# Editing an antibody Fv against a Spirosoma cytochrome c domain-containing protein

The target was a cytochrome c domain-containing protein from Spirosoma, possibly a single domain of it.

Target sequence: MKPLFIGLILVNLVTMSCRKNDDIGVGPYTTTIACGALNPAQNLPWLRSLIDQFNADIVRAATYKGETYIDLYAYHWSCMGCHIYRCDGSSVDMSQLPTADREEITSRLWSQEPYVLYKRSL

Starting Fv: VH: QVQLQQSGPELVRPGVSVKISCKGSGYTITDFAIHWVKQSHAESLEWIGVIDFKNGEANYNQKFKDKATMTVDISSSTAYLELARLTSEDSAIYYCARVDAETLQMAYWGQGTLVTVSS VL: DIVMTQTPKFLLVSAGDKVTITCKASQSVVFLLTWYQQKPGQSPKLLIYYASTRHTGVPDRFTGSGYGTDFTFTISTVQAEDLAVYFCQQPLSEPNTFGGGTKVEIK

Here is the predicted structure of the unmutated complex.
């Protein structure tokens, strides 16, 4: 409980101190909830890692048939539906879903009133 | 205001390369990418690809992967498109474009660069 | 690649006429469909995104509708300054693809 917990904190602090801009832990999205996490862009380790890896600009969530889907978007991508994940961090191959499921998931993720988990400050 | 200023027209012979430029101003260059679009005829637009200003990573339409090379220079706020081994089929207007953060669509376009390949 | 089939290729109309342009996608793009206007000698201009949302400053006479594979762009009362080529575009998947364009001319 004691030494391992301290080691995890030090690793996280080193990782956090290497971040430059767009601190995910601040801003209007700190009260969002998805995948069982408060502020999931900060507190869901696989999601935070993907945001950093891709330099993602916007993260959205939608629920369909009891499952939550996470979409990452970056201004440097030309694809609005190519980076979709489940809550366990596994990617979704939208081409293998039934057409009706693919359409509804996409429609909810890109709705006019989306559930935004993170948007990079400009 | 966001502006994209492209280099002037190019008249070139077949077989050579041309490098055209797109200078961005009025925004933080590293926050966005530059898209390149080819217009061969008045009714023919083709997406060439997109390049991230921050890290220089590019995604190409496979159709253009052996023809086009995109690069960026952060210090000059300029994106470049190089077209190799030009033929008459490369004669076109080439646009750079940037997405708008509110609409997420290409709302800002350069004025276009005419490339004419003739013998 | 998602093929965007745009019809008609050409319209010759009178000022005040209604213009209707159709765009059909080879597979569903849901509502992720964009319309551009390109006036002679100019760059493309964003008019409508998400099938039906007008970009800031776009007049009410320009409307869009559709979902899935079938989309419609309408100019309710065409004006002389609407002489242009109009393009649809899908931003859902790479490569982004455009319709073949519709040239609108005013008598």
């Amino acid at each position: 409980m004691k030494p391992l917990f301290i080691g995890l904190i030090l690793v996280n602090l080193v990782t956090m101190s290497c971040r430059k801009n767009d601190d995910i832990g601040v801003g209007p999205y700190t009260t969002t909830i998805a995948c069982g996490a408060l502020n999931p862009a900060q507190n869901l380790p696989w999601l935070r890692s993907l945001i950093d890896q891709f330099n993602a600009d916007i993260v959205r969530a939608a629920t369909y048939k009891g499952e939550t889907y996470i979409d990452l978007y970056a201004y440097h991508w030309s694809c609005m539906g190519c980076h979709i994940y489940r809550c366990d961090g596994s990617s979704v191959d939208m081409s293998q879903l039934p057409t009706a499921d693919r359409e509804e998931i996409t429609s909810r993720l890109w709705s006019q009133e989306p559930y935004v988990l993170y948007k990079r400050s400009l | 205001q966001v502006q994209l200023q492209q280099s002037g027209p190019e008249l070139v012979r077949p077989g050579v390369s041309v490098k055209i430029s797109c200078k961005g101003s009025g925004y933080t260059i590293t926050d966005f990418a530059i898209h390149w679009v080819k217009q061969s005829h008045a009714e023919s637009l083709e997406w060439i690809g997109v390049i991230d200003f921050k890290n220089g990573e590019a995604n190409y339409n496979q159709k253009f992967k052996d023809k086009a090379t995109m690069t960026v220079d952060i210090s000059s706020s300029t994106a470049y498109l190089e077209l190799a081994r030009l033929t008459s089929e490369d004669s076109a207007i080439y646009y750079c474009a940037r997405v708008d953060a509110e609409t997420l669509q290409m709302a800002y376009w350069g004025q276009g660069t005419l490339v004419t390949v003739s013998s | 690649d998602i093929v965007m089939t745009q019809t008609p290729k050409f319209l010759l109309v009178s000022a005040g006429d209604k213009v209707t342009i159709t765009c059909k996608a080879s597979q569903s793009v849901v509502f992720l469909l964009t319309w551009y206007q390109q006036k002679p000698g100019q760059s493309p201009k964003l008019l409508i995104y998400y099938a039906s949302t007008r970009h800031t400053g776009v007049p009410d006479r320009f409307t869009g509708s559709g979902y899935g594979t079938d989309f419609t762009f309408t100019i309710s009362t065409v004006q002389a300054e609407d002489l242009a080529v109009y393009f649809c575009q899908q931003p859902l998947s790479e490569p982004n693809t455009f319709g073949g364009g519709t040239k609108v001319e005013i008598k």

All structures and binding outcomes here came from computational prediction, not measurement. Numbering is sequential along each chain; HC and LC mark the binder's heavy and light chains, and unmarked residues are the target's.

## Round 1: LC F31Y/L92D

LC F31Y/L92D moved predicted binding downward. In CDR-L1, LC F31 had rested against S107 and W110; tyrosine hydrogen-bonded to the backbone of S107, W110 and S111 but no longer packed against W110. In CDR-L3, LC D92 kept the backbone bonds to M80 and G81 and added a salt bridge to R102. The new polar contacts may not have repaid the cost of shedding water. The starting design remained the parent.

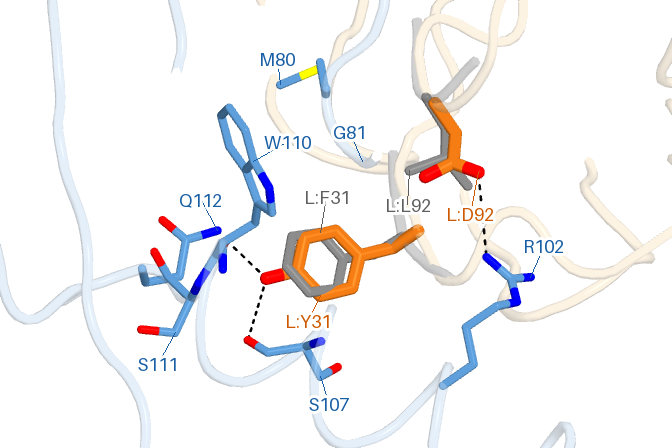
LC F31Y/L92D near M80, R102, S107 and W110, with old side chains gray, new ones orange and target residues blue. Only one of the repeated predictions is pictured each time, with dashes for its possible hydrogen bonds; the text follows the consensus of the predictions, so the two can differ.

## Round 2: HC L104R, LC E94N

HC L104R with LC E94N sharply lowered predicted affinity. The model could not place this variant reliably, so its contacts were unknown. In the parent, HC L104 of CDR-H3 nestled among I58, Y73, Y75 and W110, while LC E94 of CDR-L3 hydrogen-bonded to S78. A charged arginine plausibly suited that hydrophobic cluster poorly, though either edit could have contributed.

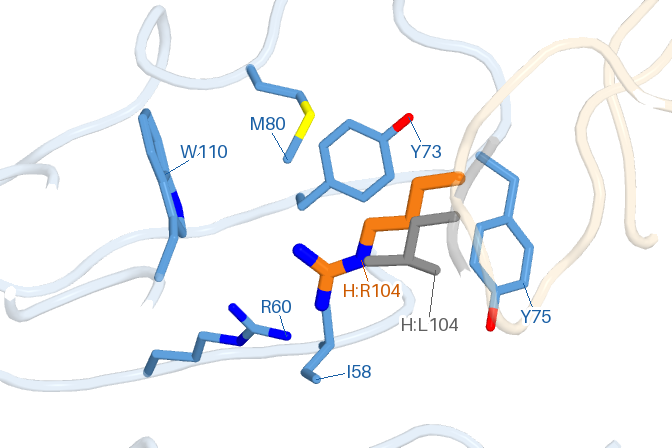
HC L104R beside I58, Y73, Y75 and W110.

## Round 3: HC V50P, LC L32F

Introduced into the parent, HC V50P and LC L32F produced a predicted gain in binding. In CDR-L1, phenylalanine kept the leucine's contacts with M80 and W110 and also reached T106. In CDR-H2, valine had leaned on H76, whereas proline only grazed H76 and S78. Framework residue LC Y67 gained a hydrogen bond to S107. Fuller coverage by the ring was a plausible explanation, although neither edit was tested alone. This became the parent.

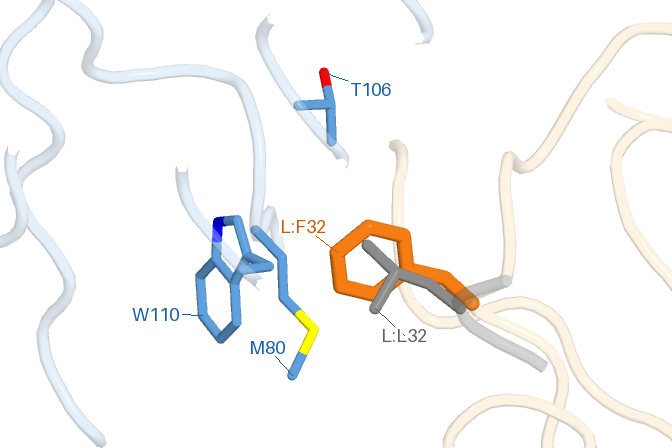
LC L32F with M80, T106 and W110.

## Round 4: HC D31E/K54A

For HC D31E/K54A, the direction of predicted binding was downward. HC D31 in CDR-H1 had formed a salt bridge with R120 and touched L122; the longer glutamate paired with K20 instead. In CDR-H2, alanine gave up the lysine's faint contact with N55. Preserving the charge had not preserved the partner, which may have mattered. The parent stayed.

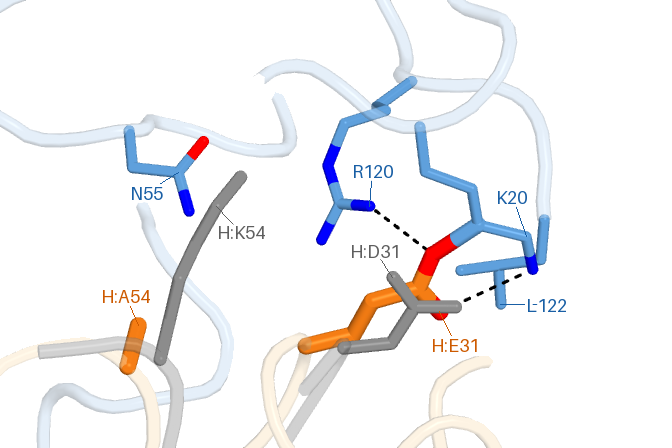
HC D31E/K54A with K20, N55, R120 and L122.

## Round 5: HC F32I/P50E

HC F32I/P50E greatly reduced predicted affinity, and no trustworthy binding geometry emerged. In the parent, HC F32 of CDR-H1 lay against Y75 and L122, and HC P50 sat near H76 and S78. Losing the ring or burying a carboxylate could each have been costly, but the two could not be separated.

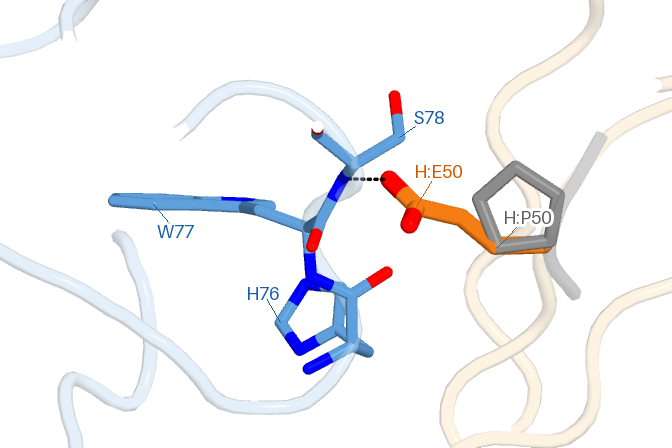
HC P50E near H76, W77 and S78.

## Round 6: LC S28R/L92Y

Added to the parent, LC S28R/L92Y yielded a gain in modelled binding. In CDR-L1, arginine replaced serine's hydrogen bond to E103 with a salt bridge. LC Y92 kept the backbone bond to M80 and also settled against that residue. LC Y67 gained a hydrogen bond to E103, while LC V30 left T106 and LC E94 lost its S78 hydrogen bond and C79 contact. Charge pairing and better cover of the methionine may together have outweighed those losses. Both edits were carried forward.

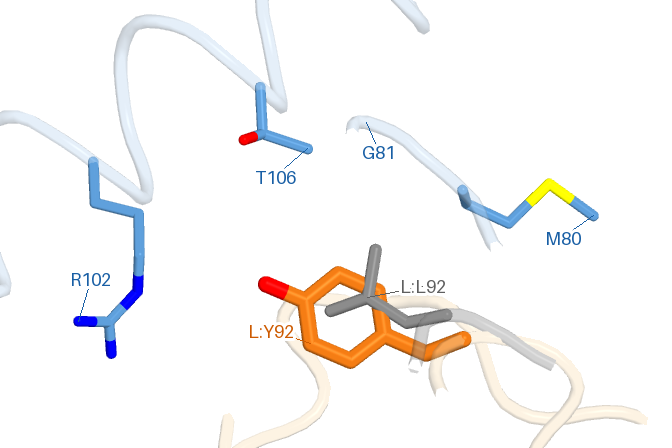
LC L92Y near M80, G81, R102 and T106.

## Round 7: HC A33Y/L104T

With HC A33Y/L104T, predicted binding went steeply downward. In CDR-H1, tyrosine added a hydrogen bond to the alanine's existing H76 contact and reached Y75, but HC D52 lost touch with H76. HC T104 retained only Y73, abandoning I58, Y75 and W110. A short polar side chain probably left the hydrophobic cluster underfilled, though the bulky tyrosine may also have hurt. Neither edit was kept.

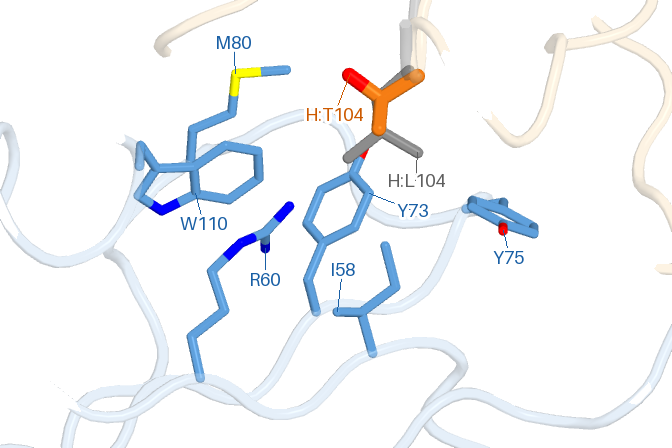
HC L104T among I58, Y73, Y75 and W110.

## Round 8: HC K54Y, LC V30N

HC K54Y with LC V30N lowered the computed affinity. HC Y54 removed a positive charge from near R120 and lay against K20 and N55. In CDR-L1, asparagine exchanged valine's packing against E103 for hydrogen bonds to the E103 backbone and S107. Elsewhere, LC Y67 stopped packing against E103 and LC Y92 against M80. Those losses may have outweighed the relieved repulsion. The parent was retained.

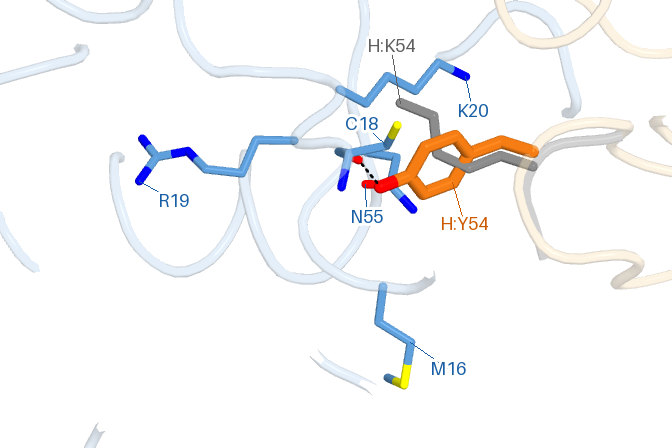
HC K54Y near K20 and N55, with the old binder laid onto the new pose.

## Round 9: HC D52Y

On its own, HC D52Y produced a gain in predicted binding. Both aspartate and tyrosine contacted H76 from CDR-H2, but an aromatic ring probably offered the histidine a broader surface. Nearby, HC K54 gained a hydrogen bond to N55 and no longer sat close to the like-charged R120, while HC D31 lost a backbone hydrogen bond to R120. This became the parent.

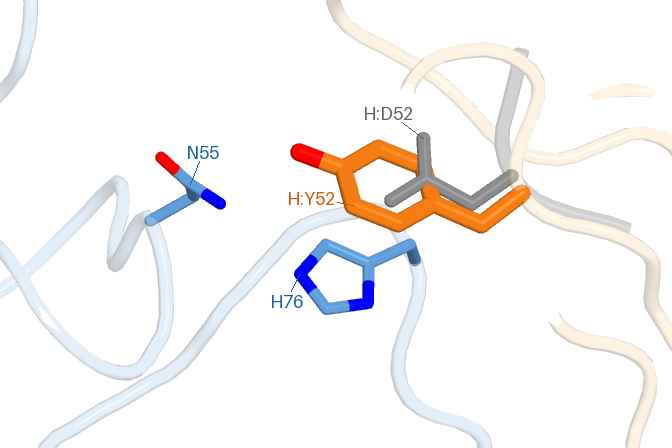
HC D52Y with N55 and H76.

## Round 10: HC A101V

HC A101V sent predicted binding in no clear direction. Valine touched Y75 from CDR-H3 just as alanine had, and HC V99 also came into contact with that ring. The site appeared to tolerate a little more bulk without rewarding it, so the parent kept alanine.

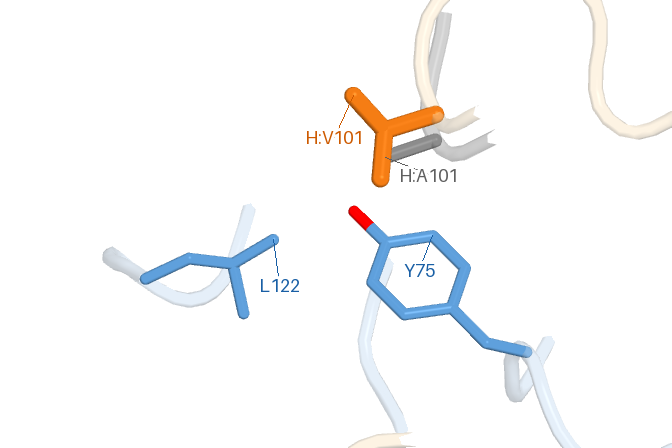
HC A101V near Y75 and L122.

## Round 11: HC A33L, LC Y50V

HC A33L with LC Y50V cut predicted affinity severely. HC L33 kept H76 and reached W77, but in CDR-L2, valine made no lasting target contact where tyrosine had covered M80 and W110. HC Y52 replaced HC K54 as the hydrogen-bond partner of N55, and HC D31 lost L122. Removing the ring was a likely cause, although both enlargements of HC A33 had now appeared in much weaker predictions. The pair was dropped.

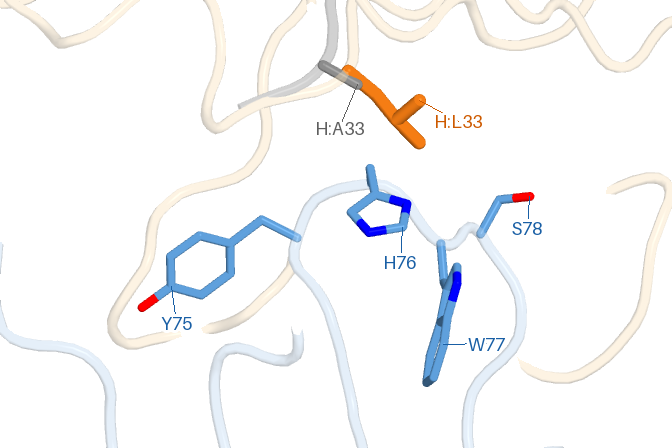
HC A33L beside Y75, H76, W77 and S78.

## Round 12: HC F32L/P50L

Placed in the parent, HC F32L/P50L brought a loss in modelled binding. HC L32 still met Y75 and L122, and HC L50 engaged H76 and S78 more fully than proline had. However, HC D31 lost its R120 salt bridge and its packing against R120 and L122. The edits may have repositioned CDR-H1 at the expense of its acidic anchor. The parent stood.

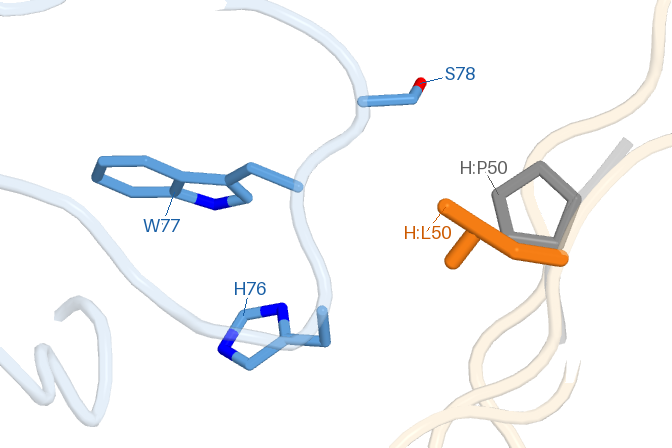
HC P50L beside H76, W77 and S78.

## Round 13: HC Y52P, LC F32L

For HC Y52P with LC F32L, predicted binding turned sharply downward. HC P52 still touched H76, but LC L32 held only M80, losing T106 and W110. LC Y92 also stopped packing against M80. Both edits removed aromatic rings introduced in earlier gains, consistent with a need for broad side chains there, though their shares were unresolved. Neither was kept.

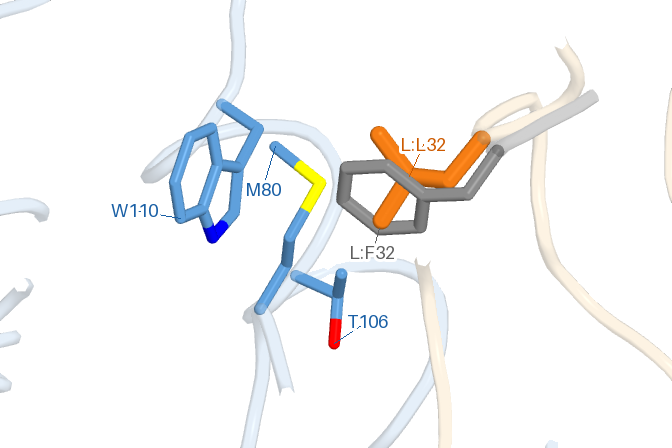
LC F32L with M80, T106 and W110.

## Round 14: HC Y52I, LC P91Y

HC Y52I with LC P91Y weakened predicted affinity greatly. HC I52 still contacted H76, and LC Y91 in CDR-L3 met M80 as proline had, while LC Y92 lost its packing there. These modest contact changes did not explain so large a drop. Proline may have been holding the loop in shape, or isoleucine may have covered H76 less well. The parent was unchanged.

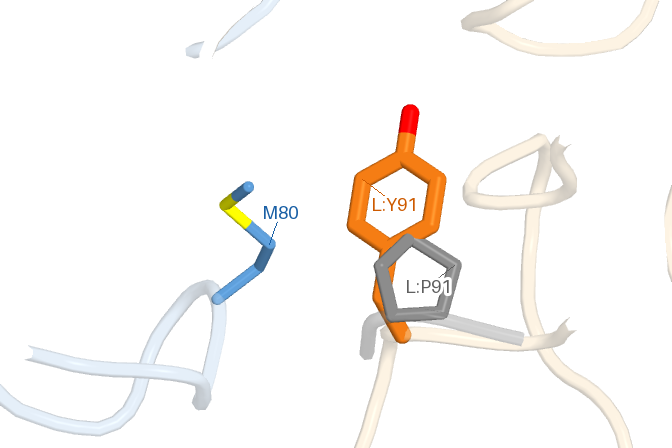
LC P91Y next to M80.

## Round 15: LC F32Y/Y92L

Introduced into the parent, LC F32Y/Y92L produced a large predicted loss in binding. LC Y32 kept M80, T106 and W110 and added a hydrogen bond to W110. LC L92 preserved both the backbone bond and the packing with M80. The contacts gave no explanation, though a hydroxyl can be costly in a tight, largely nonpolar site. Both edits were discarded.

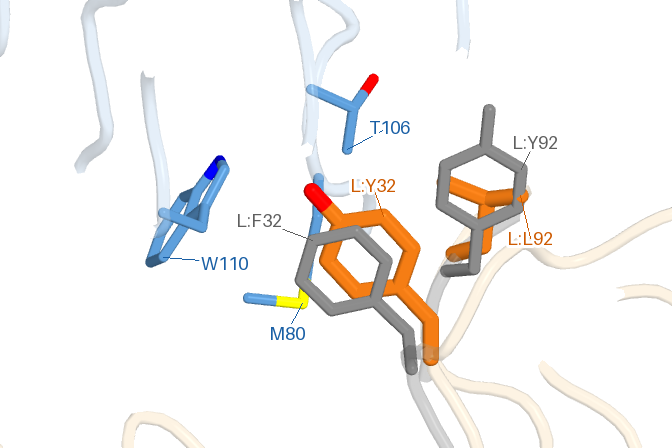
LC F32Y/Y92L with M80, T106 and W110.

## Round 16: LC F32Y/N96V

LC F32Y/N96V drove predicted binding far downward. LC Y32 again kept its neighbours and hydrogen-bonded to W110. In CDR-L3, valine could not reproduce asparagine's hydrogen bond to the S78 backbone and only brushed that residue. The binder shifted, LC Y92 lost its hold on M80, and LC E94 left S78. Losing a polar anchor may have loosened the loop, but LC F32Y, shared with the previous round, was also suspect. The parent stayed.

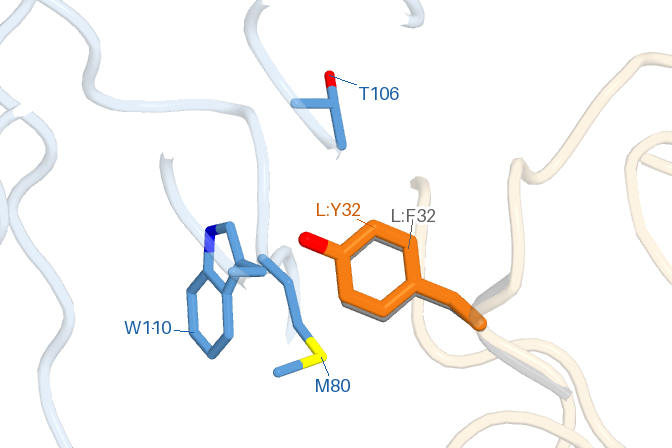
LC F32Y beside M80, T106 and W110.

## The final design

The best design was the parent from round 9, carrying HC V50P/D52Y and LC S28R/L32F/L92Y. It was predicted to bind far better than the starting Fv, with a confidently modelled interface.

Final Fv: VH: QVQLQQSGPELVRPGVSVKISCKGSGYTITDFAIHWVKQSHAESLEWIGPIYFKNGEANYNQKFKDKATMTVDISSSTAYLELARLTSEDSAIYYCARVDAETLQMAYWGQGTLVTVSS VL: DIVMTQTPKFLLVSAGDKVTITCKASQRVVFFLTWYQQKPGQSPKLLIYYASTRHTGVPDRFTGSGYGTDFTFTISTVQAEDLAVYFCQQPYSEPNTFGGGTKVEIK

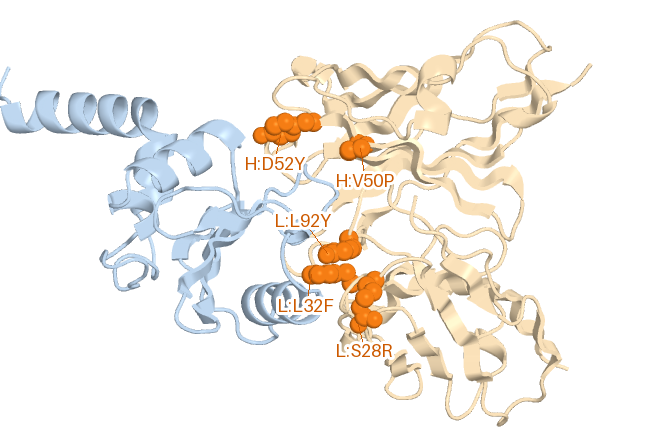
The whole final complex, with the target pale blue, the binder pale orange and side chains that differ from the start as orange spheres.

## What this target wants from a binder

The predictions favored hydrophobic and aromatic cover at the centre: leucine at HC 104 among I58, Y73, Y75 and W110, phenylalanine at LC 31 and LC 32 against W110, and tyrosine at LC 50 and LC 92 around M80. They also favored phenylalanine at HC 32 against Y75 and L122, and tyrosine at HC 52 against H76, the only gain traced to a single edit.

Around that core, the preferred design paired HC D31 with R120, LC R28 with E103, and LC N96 with the S78 backbone. It kept compact residues at HC 33, HC 50 and LC 91, while HC 101 accepted alanine or valine.

The predictions argued against charged or small polar residues at HC 104, removing the central rings, and adding a hydroxyl at LC 31 or LC 32, although all these came from paired edits. Extra hydrogen bonds were repeatedly insufficient to improve modelled binding, particularly when existing packing was lost.